Researcher: The target is a fungal ATP synthase alpha subunit C-terminal domain-containing protein.

Target sequence: MPPLNSSQVPIIFAGVNGYLDKIPVNKVVDWEKDFISHVATQHSDILEEIRAKGVLSKELETKLRDVCDNHAKGFY

Starting minibinder: MRELAEEFIGFVKTELKPVIGVKNYALMLRILRYLSDTDDPQEINIGLKLLEQGVKHLSRVMRKRMKKMGYSDAEIDKLIDMMKEHFEKLKNA

Computed backbone of the complex, before any changes:
């Protein structure tokens, strides 16, 4: 069984919580690439927790929300 | 799980696509394909949590967009309820 694809979880979380709403459609792919790289290099503990625990806890959601908020500011 | 996820994908493509926008359409398909492609209980648990958040988000989007498009509140409620029914089938699978 393949391992949980933890990099998709933050991207999907950002989308369902409205963080992509301001991103032009033609820039969403670039936003995703930049966001994945940012999380993998600056917040690898989030990816490890997703992989290890397999749950989206309230604590993890809070961390993801903070990451999304800060990244959205920096992207524009 | 796979069969129900594919049914929901069909519903998204036929009924939701015109009323949720391109980004939300792609997002819903991404979540549902994630659920369709896995047997891992951990991935299913996370996927259902994300889908639940997506259904709540889309409910708000649909009310706003469909009202502007001239749909009645009854028509909007019916479509949202159909979406929620698909989610509940997956959740209970």
């Amino acid at each position: 069984m393949p391992p949980l694809n933890s990099s998709q979880v933050p991207i999907i979380f950002a989308g369902v919580n409205g963080y992509l709403d301001k991103i032009p459609v033609n820039k969403v792919v670039d936003w995703e690439k930049d966001f994945i790289s940012h999380v993998a290099t600056q917040h690898s503990d989030i990816l490890e927790e997703i992989r290890a625990k397999g749950v989206l806890s309230k604590e993890l959601e809070t961390k993801l929300r903070d990451v999304c908020d800060n990244h959205a500011k920096g992207f524009y | 799980m796979r069969e129900l996820a594919e049914e929901f994908i069909g519903f998204v493509k036929t009924e939701l696509k015109p009323v949720i926008g391109v980004k939300n359409y792609a997002l819903m398909l991404r979540i549902l394909r994630y659920l369709s492609d896995t047997d891992d209980p951990q991935e299913i648990n996370i996927g259902l949590k994300l889908l639940e958040q997506g259904v709540k988000h889309l409910s708000r989007v649909m009310r706003k967009r469909m009202k502007k498009m001239g749909y009645s509140d009854a028509e909007i409620d019916k479509l949202i309820d159909m979406m929620k029914e698909h989610f509940e089938k997956l959740k209970n699978a």

Modeller: All structures and outcomes here are a model's predictions, plausible but unconfirmed by experiment.

Researcher: What does I31L do in the binder's second helix?

Modeller: The modelled interaction is essentially unchanged. Leucine rests against the target's I12 just as isoleucine does, so the two greasy side chains seem interchangeable here. The parent sequence, meaning the best so far, keeps I31.

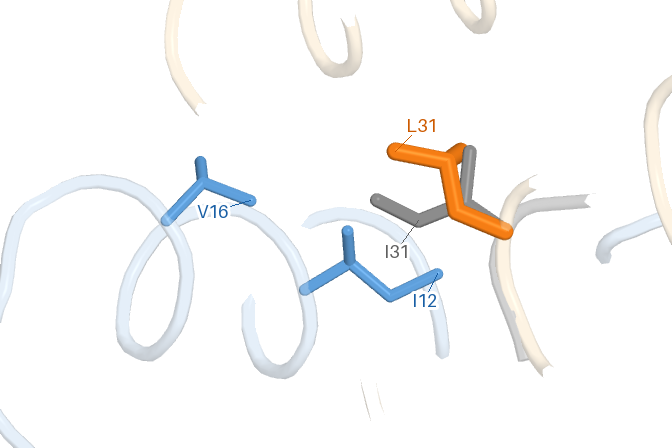
I31L beside target I12 and V16, with the old side chain gray, the new one orange and target residues blue. Each close-up shows one of several predicted models, with close polar atoms joined by dashes; only those that persist from model to model count as bonds in the text.

Researcher: What about G47L with H57Y, in the third helix?

Modeller: The pair is predicted to stabilize the complex. Leucine reaches target L4, where glycine has no side chain to offer. Tyrosine keeps histidine's contact with target V16, extends to G18 and hydrogen-bonds to D21. Either edit could be responsible, and both enter the parent sequence.

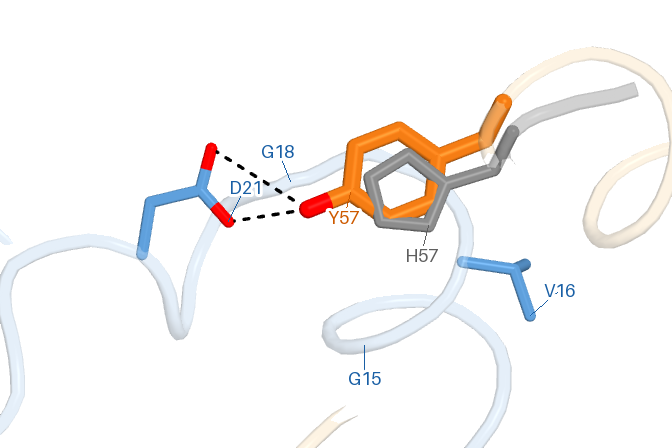
H57Y with target V16, G18 and D21.

Researcher: And L50F, in the same helix?

Modeller: It is expected to hurt. Phenylalanine keeps leucine's hydrophobic partners, target I12, F13 and L56, and adds V9. But binder I46 loses V9, and binder Q53 loses its hydrogen bonds to target N17 and E61. The ring may crowd its neighbours, so L50 stays.

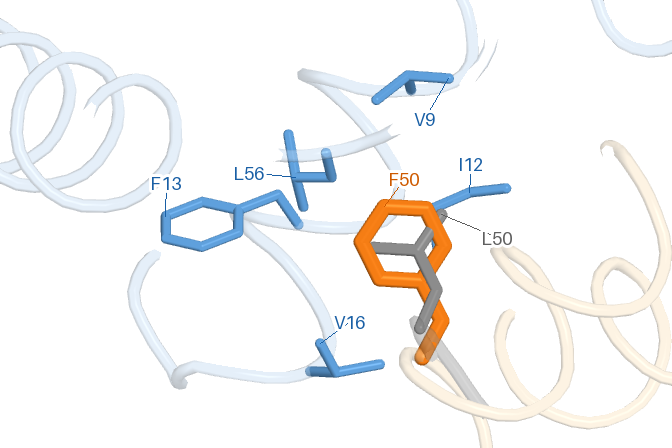
L50F among target V9, I12, F13 and L56.

Researcher: How does K49R fare, one position earlier?

Modeller: It comes out about level by the score. Arginine still lies against target L56 and adds a salt bridge to E61. Exposed charge pairs often gain little because water competes for them, which may apply here. K49 remains.

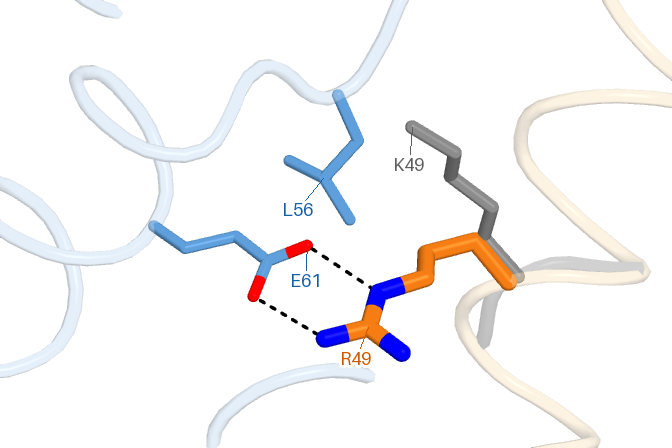
K49R near target L56 and E61.

Researcher: Suppose the second helix gets L27V and R30K.

Modeller: The predicted stability hardly moves. The shorter valine loses target I12 and V16, keeping only G15. Lysine retains arginine's contacts with target Q8 and I12 but drops the salt bridge to E32. These losses appear tolerable, though neither edit is adopted.

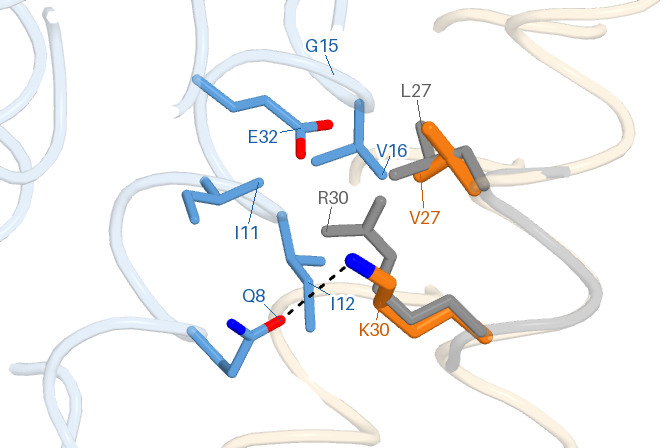
L27V and R30K with target Q8, I12, G15, V16 and E32.

Researcher: And L27T with D37A, along that helix?

Modeller: This design is expected neither to help nor to hurt. Threonine, like valine, reaches only target G15, while alanine touches target M1 as aspartate does. Shortening position 27 again shows no net cost, and the parent sequence stands.

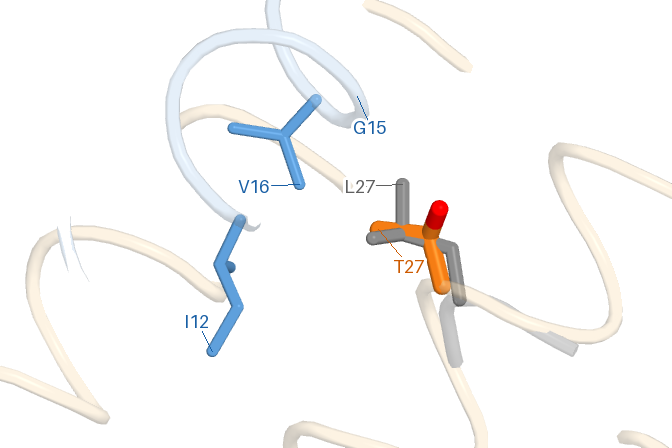
L27T facing target I12, G15 and V16.

Researcher: What happens with K23R, earlier in the second helix?

Modeller: The modelled interaction gets weaker. Lysine hydrogen-bonds to the backbone of target L20, D21 and I23 while lying against V25 and V28. Arginine leans on L20 but loses the D21 bond and both valines. The charge is the same, so lysine's compact tip probably fits these backbone oxygens better. K23 stays.

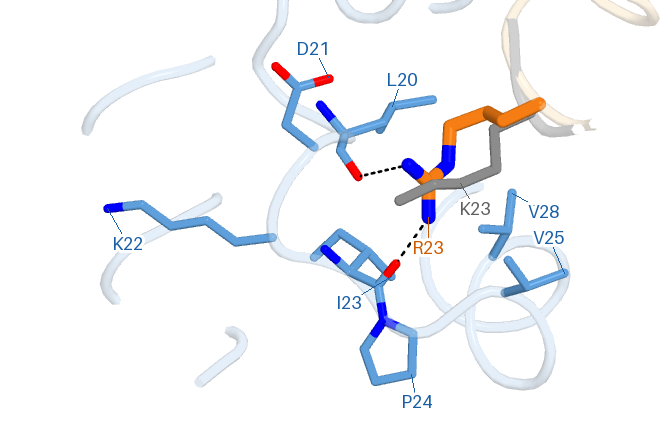
K23R with target L20, D21, I23, V25 and V28.

Researcher: Take Y34W in the second helix with L50A in the third.

Modeller: Together they are predicted to destabilize the complex. Tryptophan keeps target Q8 but trades P3 and L4 for N5, V9 and I12. Alanine gives up target F13 and L56 and only grazes I12 and V16. An underfilled hydrophobic patch is a plausible cause, though tryptophan may contribute. Both are dropped.

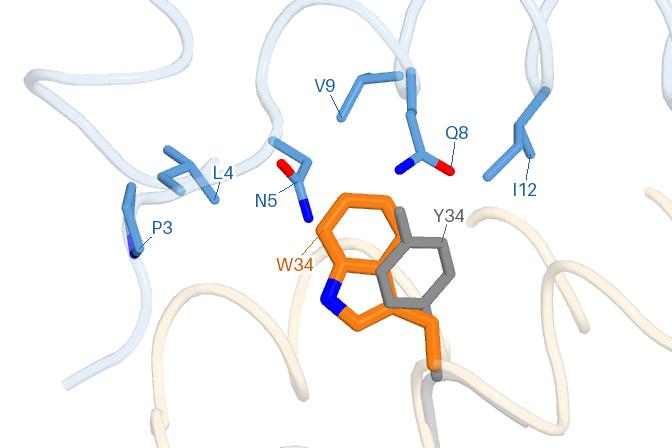
Y34W near target P3, L4, N5, Q8, V9 and I12.

Researcher: What of Q53M, in the third helix?

Modeller: It is superior by the score. Glutamine touches target V16 and hydrogen-bonds to N17 and E61. Methionine gives up those bonds and settles against F13, V16 and E61. Covering this largely hydrophobic surface seems worth more than the polar contacts, and M53 joins the parent sequence.

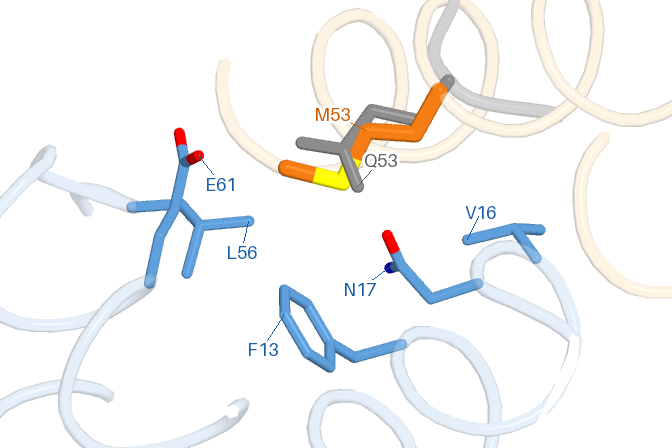
Q53M with target F13, V16, N17 and E61.

Researcher: And E43Q, near the start of that helix?

Modeller: The modelled interaction stays much the same. Glutamine still touches target L4 but loses glutamate's hydrogen bond to its backbone. Neither that bond nor the negative charge looks essential. The edit is not kept.

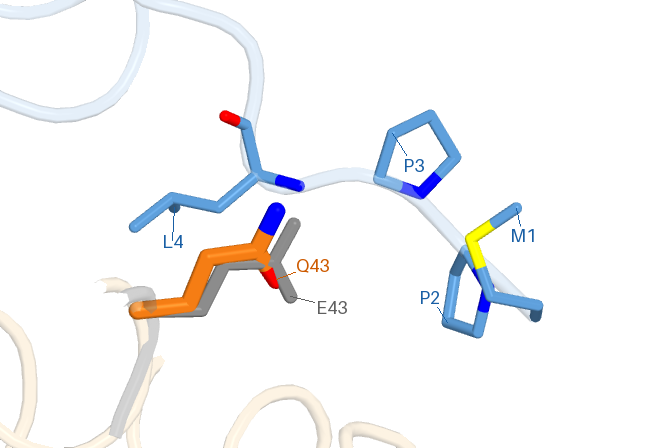
E43Q beside target M1, P2, P3 and L4.

Researcher: How about R30Y with Y57H, one in each helix?

Modeller: The design roughly ties by the score. Y30 keeps target Q8 and I12 without the E32 salt bridge, which again looks dispensable. H57 preserves tyrosine's contacts with target V16, G18 and D21 and adds N17, so either ring may serve in this setting. The parent sequence is unchanged.

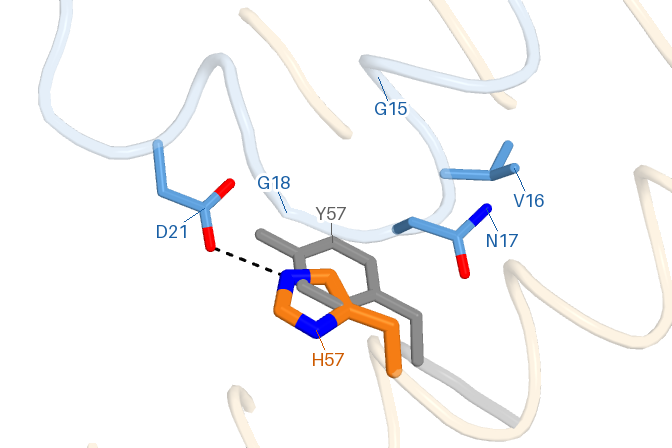
Y57H with target V16, N17, G18 and D21.

Researcher: What do R30K and Y34L do, a helical turn apart?

Modeller: They are expected to hurt. Lysine keeps target I12 but loses both Q8 and E32, while leucine touches target L4 as tyrosine does. R30K is tolerated alongside L27V, which casts suspicion on Y34L or the combination, without isolating either. Neither is carried forward.

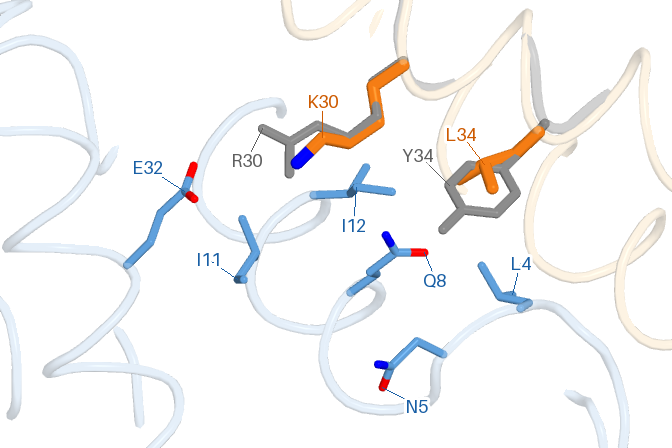
R30K and Y34L near target L4, Q8, I12 and E32.

Researcher: Consider I46F with K49F, in the third helix.

Modeller: The modelled interaction gets much weaker. F46 keeps target V9, G54 and V55 and adds I50 and L56. F49 touches target L56 but cannot form lysine's hydrogen bond to its backbone, and binder L50 loses L56 altogether. The rings may displace useful packing, so more contacts need not mean a better fit. Both are discarded.

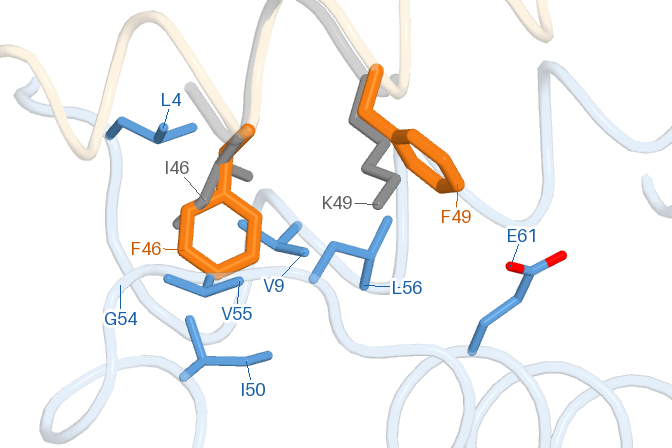
I46F and K49F with target V9, I50, G54, V55 and L56.

Researcher: And K23Q in the second helix with Q42H in the third?

Modeller: That design is inferior by the score. Q23 retains only target I23 and V25, losing L20, D21 and V28. H42 stays against target G54 but loses the hydrogen bond to K53's backbone. The result fits a preference for lysine at 23, although histidine may share the blame. The parent sequence keeps K23 and Q42.

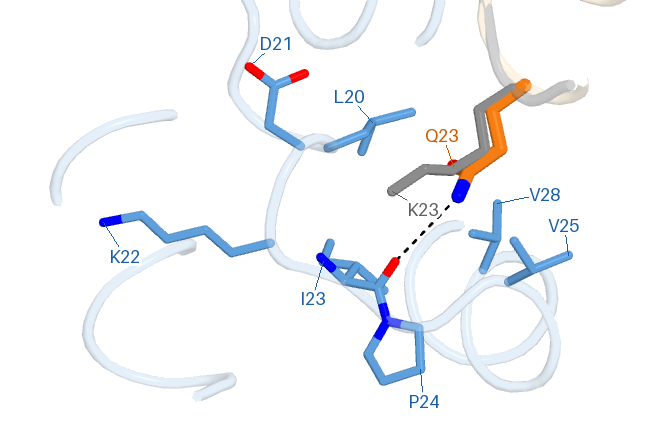
K23Q with target L20, D21, I23, V25 and V28.

Researcher: What does Y57N do on its own?

Modeller: It is predicted to destabilize the complex. Asparagine touches target V16 but loses G18 and the hydrogen bond to D21. Tyrosine and histidine can both span that stretch, suggesting a need for a ring with a polar group. Y57 stays.

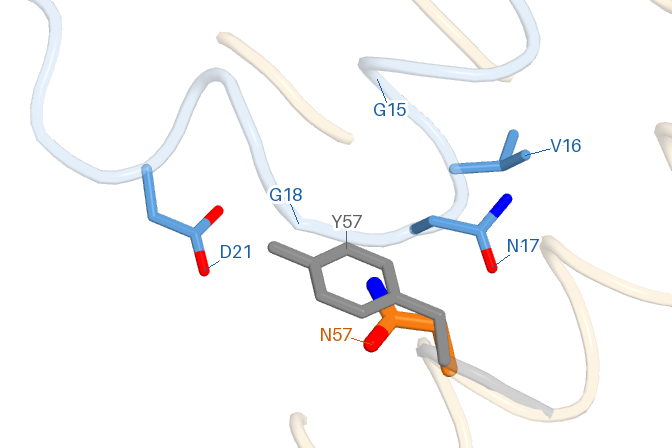
Y57N near target V16, G18 and D21.

Researcher: And L27H, back in the second helix?

Modeller: This edit is expected to hurt. Histidine keeps only target G15, and binder M53 loses target V16. Valine and threonine also lose I12 and V16 without a net penalty, so that loss alone is no explanation. A bulky polar ring may sit poorly here. L27 is retained.

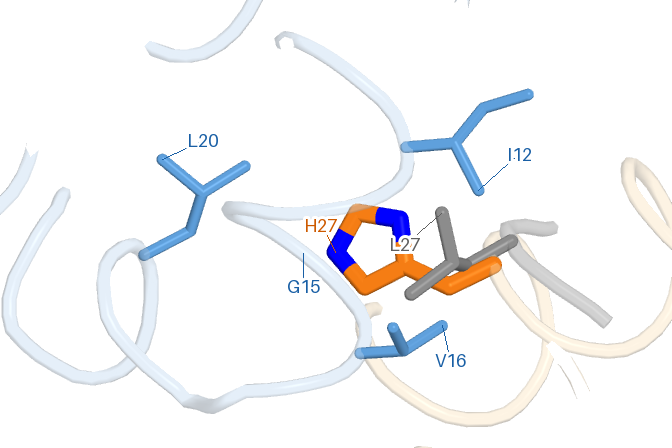
L27H facing target I12, G15 and V16.

Researcher: What about Q42I with L50A, in the third helix?

Modeller: The modelled interaction weakens. Isoleucine touches target G54 but cannot hydrogen-bond to K53's backbone. Alanine loses target V9, F13 and L56 and merely brushes I12 and V16. Both L50A designs fall behind, hinting that the patch needs filling, though each has another edit. Neither change is kept.

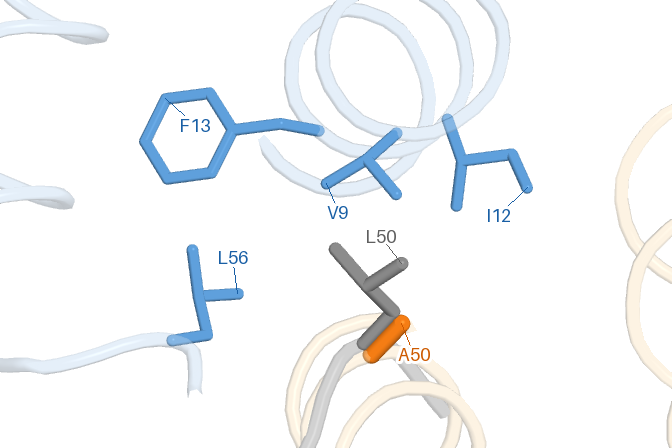
L50A among target V9, I12, F13 and L56.

Researcher: And E43F with N45A, near the start of that helix?

Modeller: These are predicted to stabilize the complex. Phenylalanine exchanges glutamate's backbone hydrogen bond for packing across target L4, N5 and S6. Alanine gives up asparagine's faint contact with target G54 and V55. Binder Y34 gains target P3 and Q8, and binder T38 picks up L4 as L47 loses it. Better coverage of the target's N-terminal segment may explain the gain, but the edits cannot be separated. Both are kept.

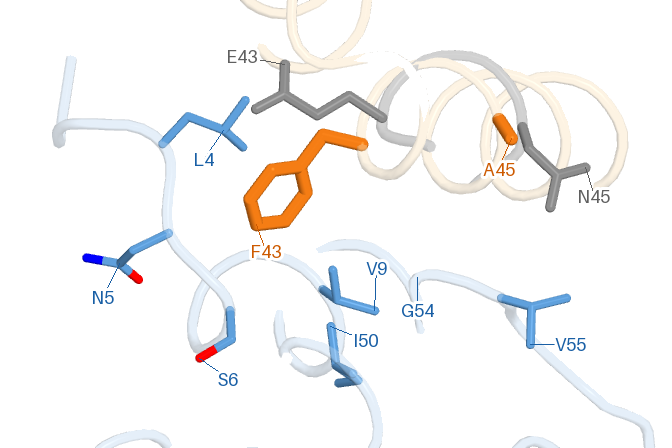
E43F and N45A with target L4, N5, S6, G54 and V55.

Researcher: Which design is best overall?

Modeller: That last one, carrying E43F, N45A, G47L, Q53M and H57Y. It is far superior to the start by the score, and its interface is predicted with confidence.

Final sequence: MRELAEEFIGFVKTELKPVIGVKNYALMLRILRYLSDTDDPQFIAILLKLLEMGVKYLSRVMRKRMKKMGYSDAEIDKLIDMMKEHFEKLKNA

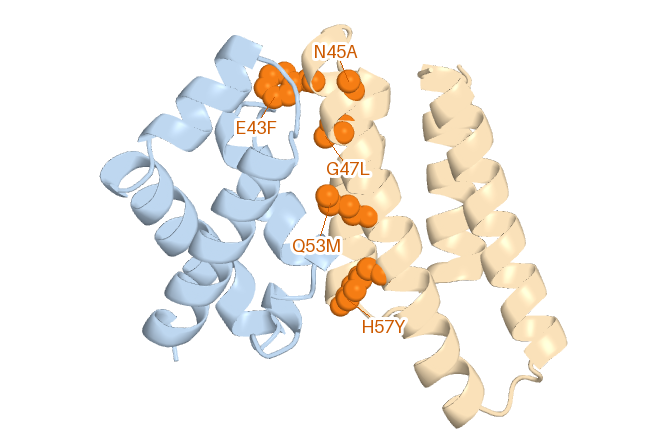
The whole final complex, with the target pale blue, the binder pale orange and side chains that differ from the start as orange spheres.

Researcher: What does this target want from a binder?

Modeller: The predictions favor well-fitted hydrophobic side chains over the target's V9, I12, F13, V16 and L56, supplied by binder L27, I31, I46, L50 and M53. Around that core, they favor lysine at 23 for the target's backbone oxygens and a hydrogen-bonding ring at 57 for target D21. Binder Y34 and F43 cover the target's N-terminal segment, although their support comes from paired edits.

Salt bridges from binder positions 30 and 49 appear optional. The predictions argue against replacing K23, putting histidine at 27 or asparagine at 57, enlarging L50 to phenylalanine and probably shrinking it to alanine. Above all, they disfavor phenylalanines at 46 and 49 together.